# Editing a nanobody against the UPF0102 protein H0T91_12725

The target is H0T91_12725, a UPF0102 protein from Actinomycetes, possibly represented here by a single domain. The site is a stretch of β-strand with neighbouring helices and loops.

Target sequence: MADGGTGRVGRGADGYVPGPHRPGRQEVGALGEDLAVAELEQQGMEILARNWRCKMGEIDIVALEAAGERRTLVFCEVKCRTGLAFGLPLESITHAKLRKLRHLAAHWLVTQQVHAQDIRLDAIGVVMLPGEPPALTHVRGIG

Starting nanobody: QVQLQESGGGLVQPGGSLRLSCAASGTTVSRSAMGWYRQAPGKERELVASIYSSGNTRYAESVEGRFTISRDNVKNTLYLQMNSLKPEDTAMYYCRDRLRGSWGQGTQVTVSS

The two are predicted to dock like this:
């Protein structure tokens, strides 16, 4: 009997993959977030929180950006893709998502008892294509 | 006021292990972003490991797989387990509350034959 329909490759990219691995959605998100953190750190920001969760939702990254005496708390959404079939990563950020992120940011500030003169919502899109270096796009001020 | 007191440093052979502790007051380690930093003579202080309130951790490439950051919420204490120590790990190690910007006084780790 020849291989059953998918026999040559035990599993493809759909969530469980024999080695060499194609990453699943959870692995892709974690890799993309690590790359986003590294990018913000390279820009001189200090990471104050990752994957902060409350019952209203989650904030991917909270960072502090200092430029001279101005200190800005940056609440950053990370979107990852391993292909472009569904458009660029940041095209999926809606007005409803922005409003939710503002509420989460306010809640984070109260919960952590941190006072901020300036806050900003940012987004980082990460495209990870096989065989290519990751491509990151950082949009400052998405709301 | 945030106070951070490190302990557990010392002299150890290459390949050995140490566990550093950081007792904290004036802050809650489980609700903050905590980190271990180190400074070797003549070098800039560098981030070694972080743990965030979510439990996520992050390590410098030079220590990944050898060091583990953790915390004890009951004792309000941050830890750094350092395994497979190398001479290049020799440094003064500092605990930091990254959210409050507070530093401990440091504990010396020396890895030498």
């Amino acid at each position: 009997m020849a291989d059953g329909g998918t026999g040559r490759v035990g599993r493809g990219a759909d969530g469980y993959v024999p080695g060499p691995h194609r990453p699943g959605r959870q692995e892709v998100g974690a890799l993309g977030e690590d790359l986003a953190v590294a990018e913000l750190e390279q820009q001189g920001m200090e990471i104050l929180a990752r994957n902060w969760r409350c019952k209203m939702g989650e904030i991917d990254i909270v960072a502090l950006e200092a430029a001279g005496e101005r200190r800005t708390l940056v609440f950053c959404e990370v979107k990852c893709r391993t292909g472009l079939a569904f458009g660029l990563p940041l095209e999926s950020i809606t007005h409803a998502k922005l409003r939710k992120l503002r509420h989460l940011a306010a809640h984070w500030l109260v919960t952590q008892q941190v006072h901020a003169q300036d806050i900003r919502l940012d987004a980082i899109g990460v495209v990870m294509l096989p065989g290519e270096p990751p491509a990151l796009t950082h949009v400052r001020g998405i709301g | 006021q945030v106070q951070l007191q490190e302990s557990g440093g010392g002299l150890v052979q290459p390949g050995g292990s140490l566990r550093l502790s950081c007792a904290a007051s004036g802050t809650t380690v489980s609700r903050s972003a905590m980190g271990w930093y180190r400074q070797a003579p003549g070098k800039e202080r560098e981030l070694v490991a972080s743990i965030y309130s979510s439990g996520n951790t992050r390590y410098a490439e030079s220590v990944e797989g050898r060091f583990t950051i953790s915390r004890d919420n009951v004792k309000n204490t941050l830890y750094l387990q350092m395994n497979s120590l190398k001479p290049e790990d020799t440094a003064m190690y500092y605990c930091r509350d990254r959210l409050r910007g507070s530093w401990g006084q440091g504990t010396q780790v020396t890895v030498s034959s």

Numbering is sequential along each chain, rather than by an antibody scheme. All structures and binding outcomes are computed, and none has been tested experimentally.

The starting nanobody, our initial working design, meets target residues 46–51 through A33 in CDR1, Y52, S54 and N56 in CDR2, and R96, R98 and L99 in CDR3. Every edit is made to the nanobody and judged against the working design.

## 1. A33N, N56G and T57L

With A33N, N56G and T57L, the design is predicted to bind far more weakly, and no reliable pose emerges. A33 lies against target L48, where a larger, polar asparagine may fit poorly. Glycine cannot reproduce N56's side-chain hydrogen bonding to target N51, while T57 only grazes target R50.

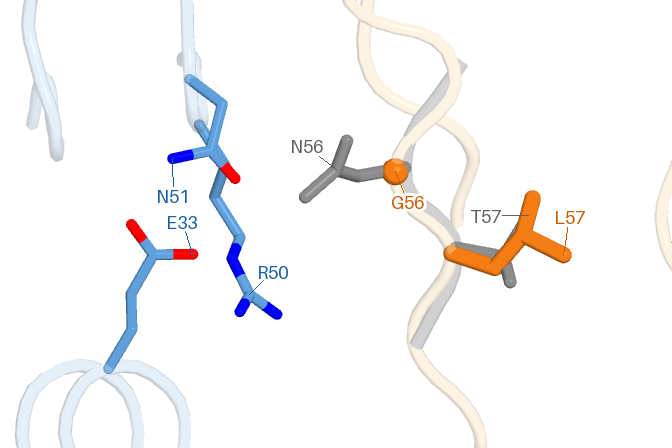
N56G and T57L overlaid on the earlier pose near target R50 and N51, with old side chains gray, new ones orange and target residues blue. In every panel, a dashed line is a polar contact in that particular model; the text follows the consensus of the predictions, so the two can differ.

## 2. S54T and R98L

The pair S54T and R98L ranks far lower, without a dependable pose. Leucine cannot replace R98's salt bridge to target E46, and threonine's extra methyl may disturb S54's hydrogen bond to the target R50 backbone.

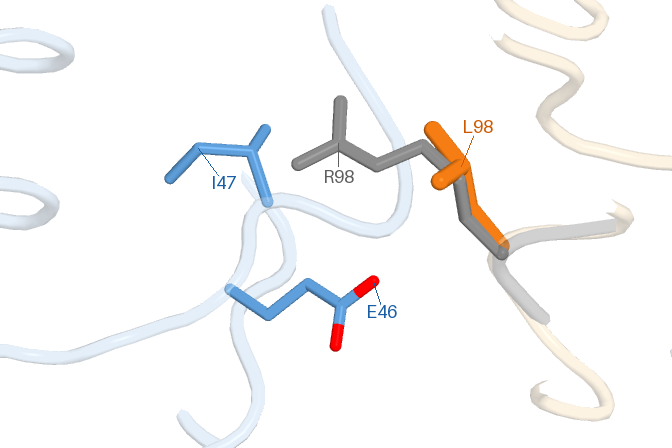
R98L overlaid on the earlier pose beside target E46 and I47.

## 3. A33I, N56K and R100Q

Together, A33I, N56K and R100Q are predicted to weaken binding greatly, leaving placement uncertain. Isoleucine may crowd target L48, lysine brings positive charge near target R50, and glutamine may not preserve R100's hydrogen bond to the target Q112 backbone.

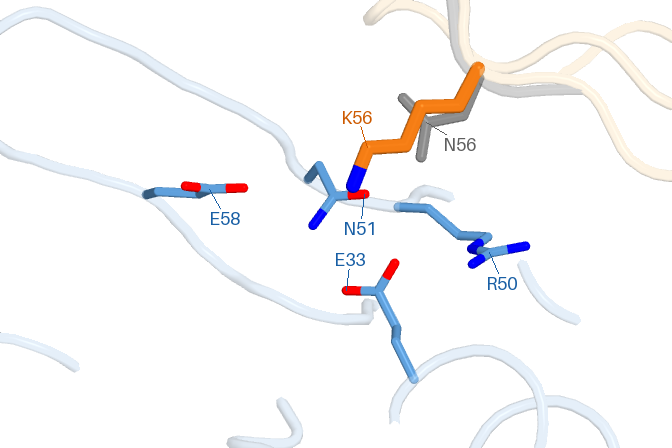
N56K overlaid on the earlier pose near target R50 and N51.

## 4. R98E and L99Y

After R98E and L99Y, the modelled interface deteriorates sharply and has no settled geometry. Glutamate would turn attraction to target E46 into repulsion. Tyrosine may be too large where L99 nestles among target L48, W108, Q112 and V114.

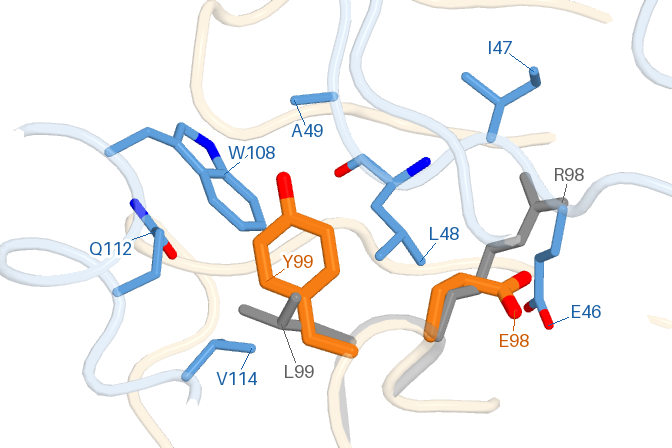
R98E and L99Y overlaid on the earlier pose near target E46, L48 and W108.

## 5. S53K and N56Y

The design carrying S53K and N56Y ranks much lower and cannot be placed with confidence. S53 only brushes target W52, so the likelier costs are added bulk and loss of N56's hydrogen bond to target N51.

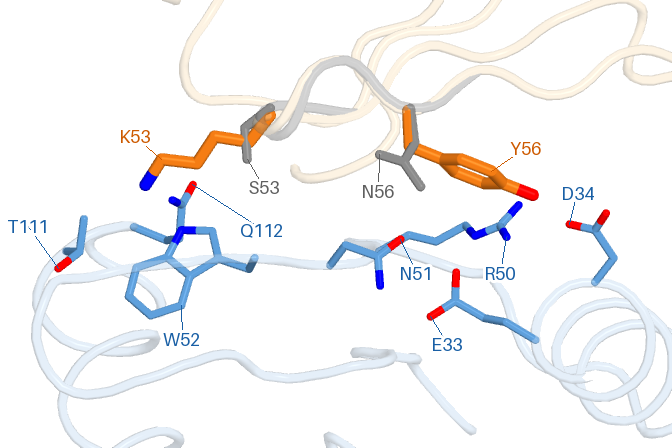
S53K and N56Y overlaid on the earlier pose near target N51 and W52.

## 6. A33P and R98K

With A33P and R98K, the nanobody is predicted to bind more tightly, and this becomes the working design. Proline keeps the contact with target L48. Lysine stays against target E46, without arginine's salt bridge, and hydrogen-bonds to the target I47 backbone.

The pose shifts: the backbones of nanobody R31 and L99 gain hydrogen bonds to target Q112 and R71 respectively, L99 reaches target L73, and S54 loses its contacts. The gain may reflect this reseating and cannot be assigned to either edit.

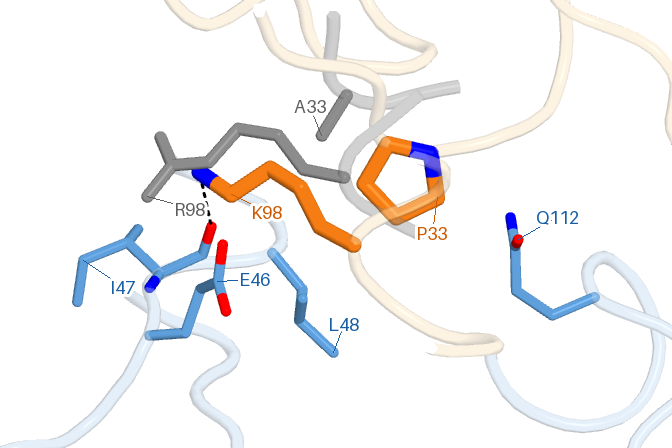
A33P and R98K with target E46, I47 and L48.

## 7. N56L, T57W and R100Y

Combining N56L, T57W and R100Y is predicted to weaken binding severely, and no credible pose remains. In the working design, N56 just skims target R50 and T57 has no stable contact. Losing R100's hydrogen bond to the target Q112 backbone may matter, as may the added bulk in CDR2.

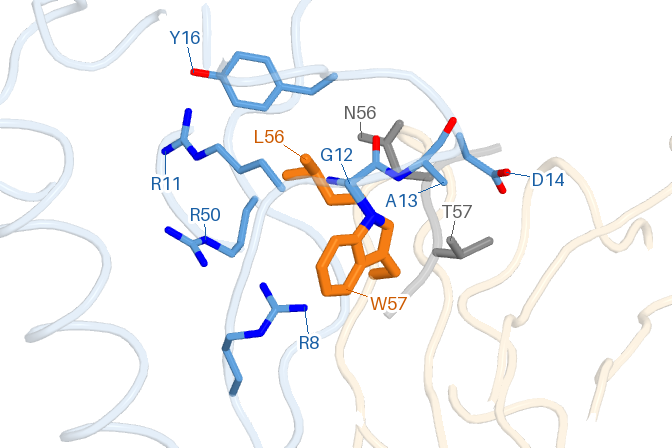
N56L and T57W near target R11, Y16 and R50.

## 8. P33S, S54L and Y59E

The modelled interface improves with P33S, S54L and Y59E, and all three are carried forward. Serine still rests on target L48 and adds a hydrogen bond to its backbone. Leucine gives the previously idle position 54 a hydrophobic contact with target W52, a plausible source of gain. Position 59 makes no lasting contact before or after. As the pose adjusts, nanobody N56 hydrogen-bonds to the target R50 backbone and L99 leaves target W108.

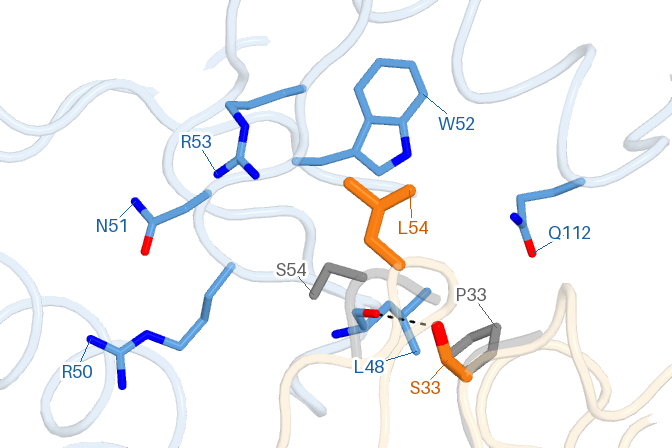
P33S and S54L with target L48, W52 and R53.

## 9. S33Y, R58K and E59Y

With S33Y, R58K and E59Y, the design ranks far lower and lacks a trustworthy pose. Tyrosine probably overfills the space beside target L48, and the shorter lysine may miss R58's salt bridge to target E41. Position 59 merely regains its original residue.

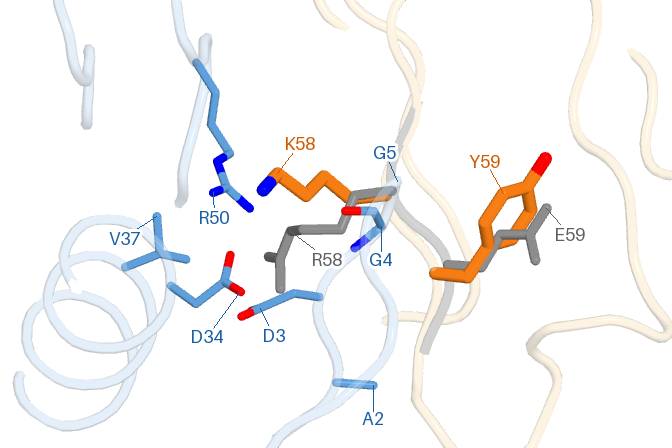
R58K and E59Y overlaid on the earlier pose near target D34, V37 and R50.

## 10. Y52H and N56Q

The edits Y52H and N56Q are predicted to weaken binding substantially, with no convincing placement. Y52 lies along target I47, L48, A49 and R50, a surface that the smaller, more polar histidine may cover poorly. Glutamine's extra length could misalign N56's hydrogen bond to the target R50 backbone.

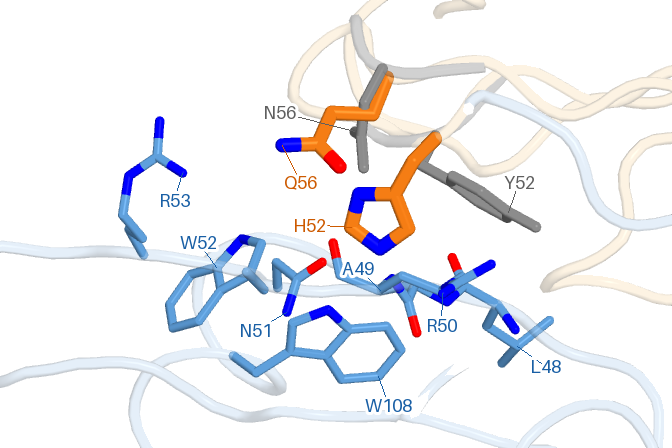
Y52H and N56Q overlaid on the earlier pose near target L48, A49 and R50.

## 11. E59L and L99K

Following E59L and L99K, the modelled interface deteriorates greatly and the pose is unresolved. Since E59 has no steady partner, suspicion falls on lysine, which would put a charge where L99 meets hydrophobic target L48.

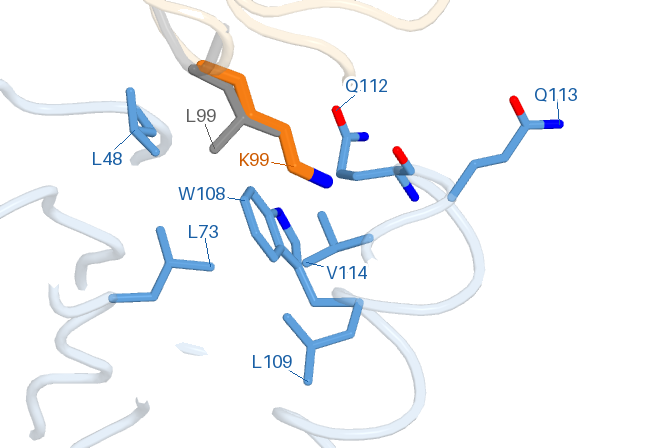
L99K overlaid on the earlier pose near target L48, L73 and V114.

## 12. S53L, R58K and E59H

With S53L, R58K and E59H, the nanobody is predicted to bind much more weakly. L53 gains contacts with target A49 and W108, but K58 loses the salt bridge to target E41, and H59 remains unengaged. In the shifted pose, nanobody Y52 and L99 both leave target L48, and L99's backbone bond to target R71 disappears. The new packing apparently cannot offset these losses.

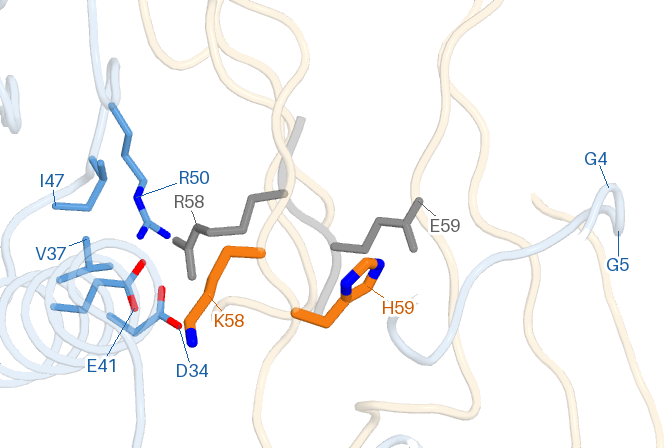
R58K and E59H near target E41, I47 and R50.

## 13. L54K and R96W

The combination of L54K and R96W ranks far lower. K54 retains contact with target W52 and adds a hydrogen bond to the target R53 backbone. Tryptophan, however, forfeits R96's salt bridge to target E46, and nanobody K98 moves from that glutamate to target L48. Losing hold of target E46 is the likeliest cause.

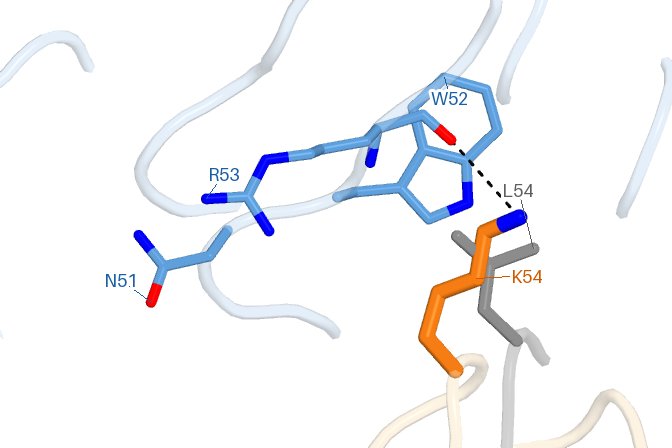
L54K with target N51, W52 and R53.

## 14. Y52R and L99D

Introducing Y52R and L99D is predicted to weaken binding drastically, and no pose is well supported. Both replace residues that cover target L48 with charged ones, and the arginine may also repel target R50.

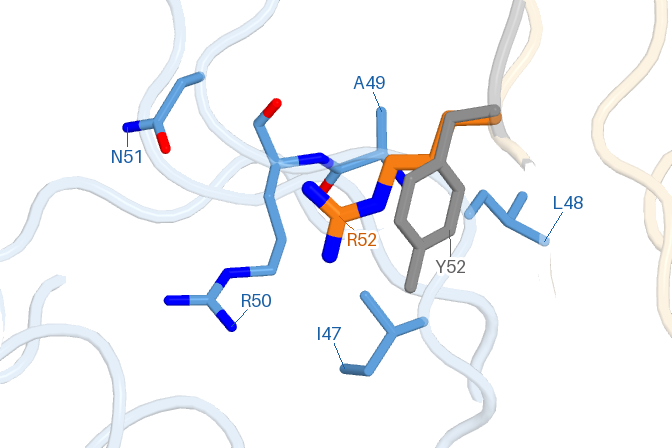
Y52R overlaid on the earlier pose along target I47 to N51.

## 15. S33P and T57Y

With S33P and T57Y, the design ranks higher, and both edits are kept. Proline gives up serine's hydrogen bond but stays against target L48, while position 57 has no persistent contact as either residue. The pose shifts, but these contacts do not explain the gain.

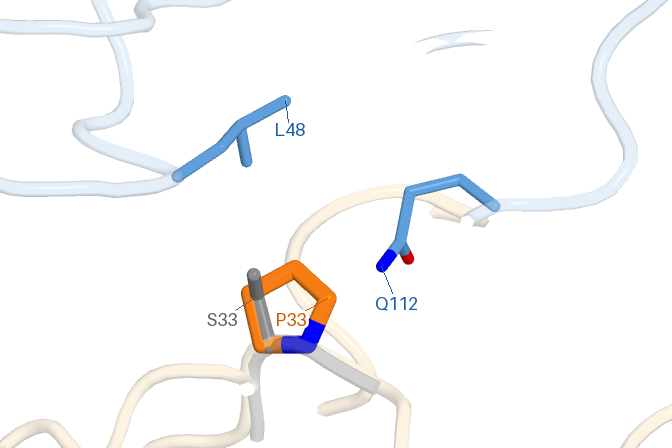
S33P with target L48 and Q112.

## What the predictions favor

Design 15 is the best overall, ranking far above the start with a confidently predicted interface. Its net edits are A33P, S54L, T57Y, Y59E and R98K.

Final nanobody: QVQLQESGGGLVQPGGSLRLSCAASGTTVSRSPMGWYRQAPGKERELVASIYSLGNYREAESVEGRFTISRDNVKNTLYLQMNSLKPEDTAMYYCRDKLRGSWGQGTQVTVSS

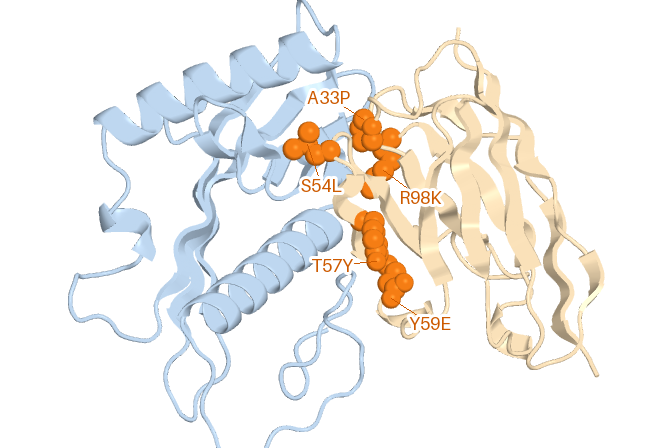
The final complex, with the target pale blue, the nanobody pale orange and side chains that differ from the start as orange spheres.

Because edits always came in groups, individual preferences are inferences. The predictions favor covering target L48 with a compact residue at nanobody position 33, aromatic Y52 and aliphatic L99, while L54 lies against target W52 and R53. They also favor positive side chains at nanobody positions 96 and 98, which form salt bridges with target E46, supported by a hydrogen bond from framework Y37.

Hydrogen bonds to the target backbone complete the interface, joining nanobody N56, K98 and R100 to target R50, I47 and Q112 respectively. Nanobody positions 57 and 59 make no steady contact, and R58's salt bridge to target E41 is absent from the final model.

The changes to avoid, on these predictions, are bulk at position 33, charge at 52 or 99, loss of positive charge at 96 or 98, and replacement of N56, R58 or R100, each of which appeared only in designs that ranked far lower.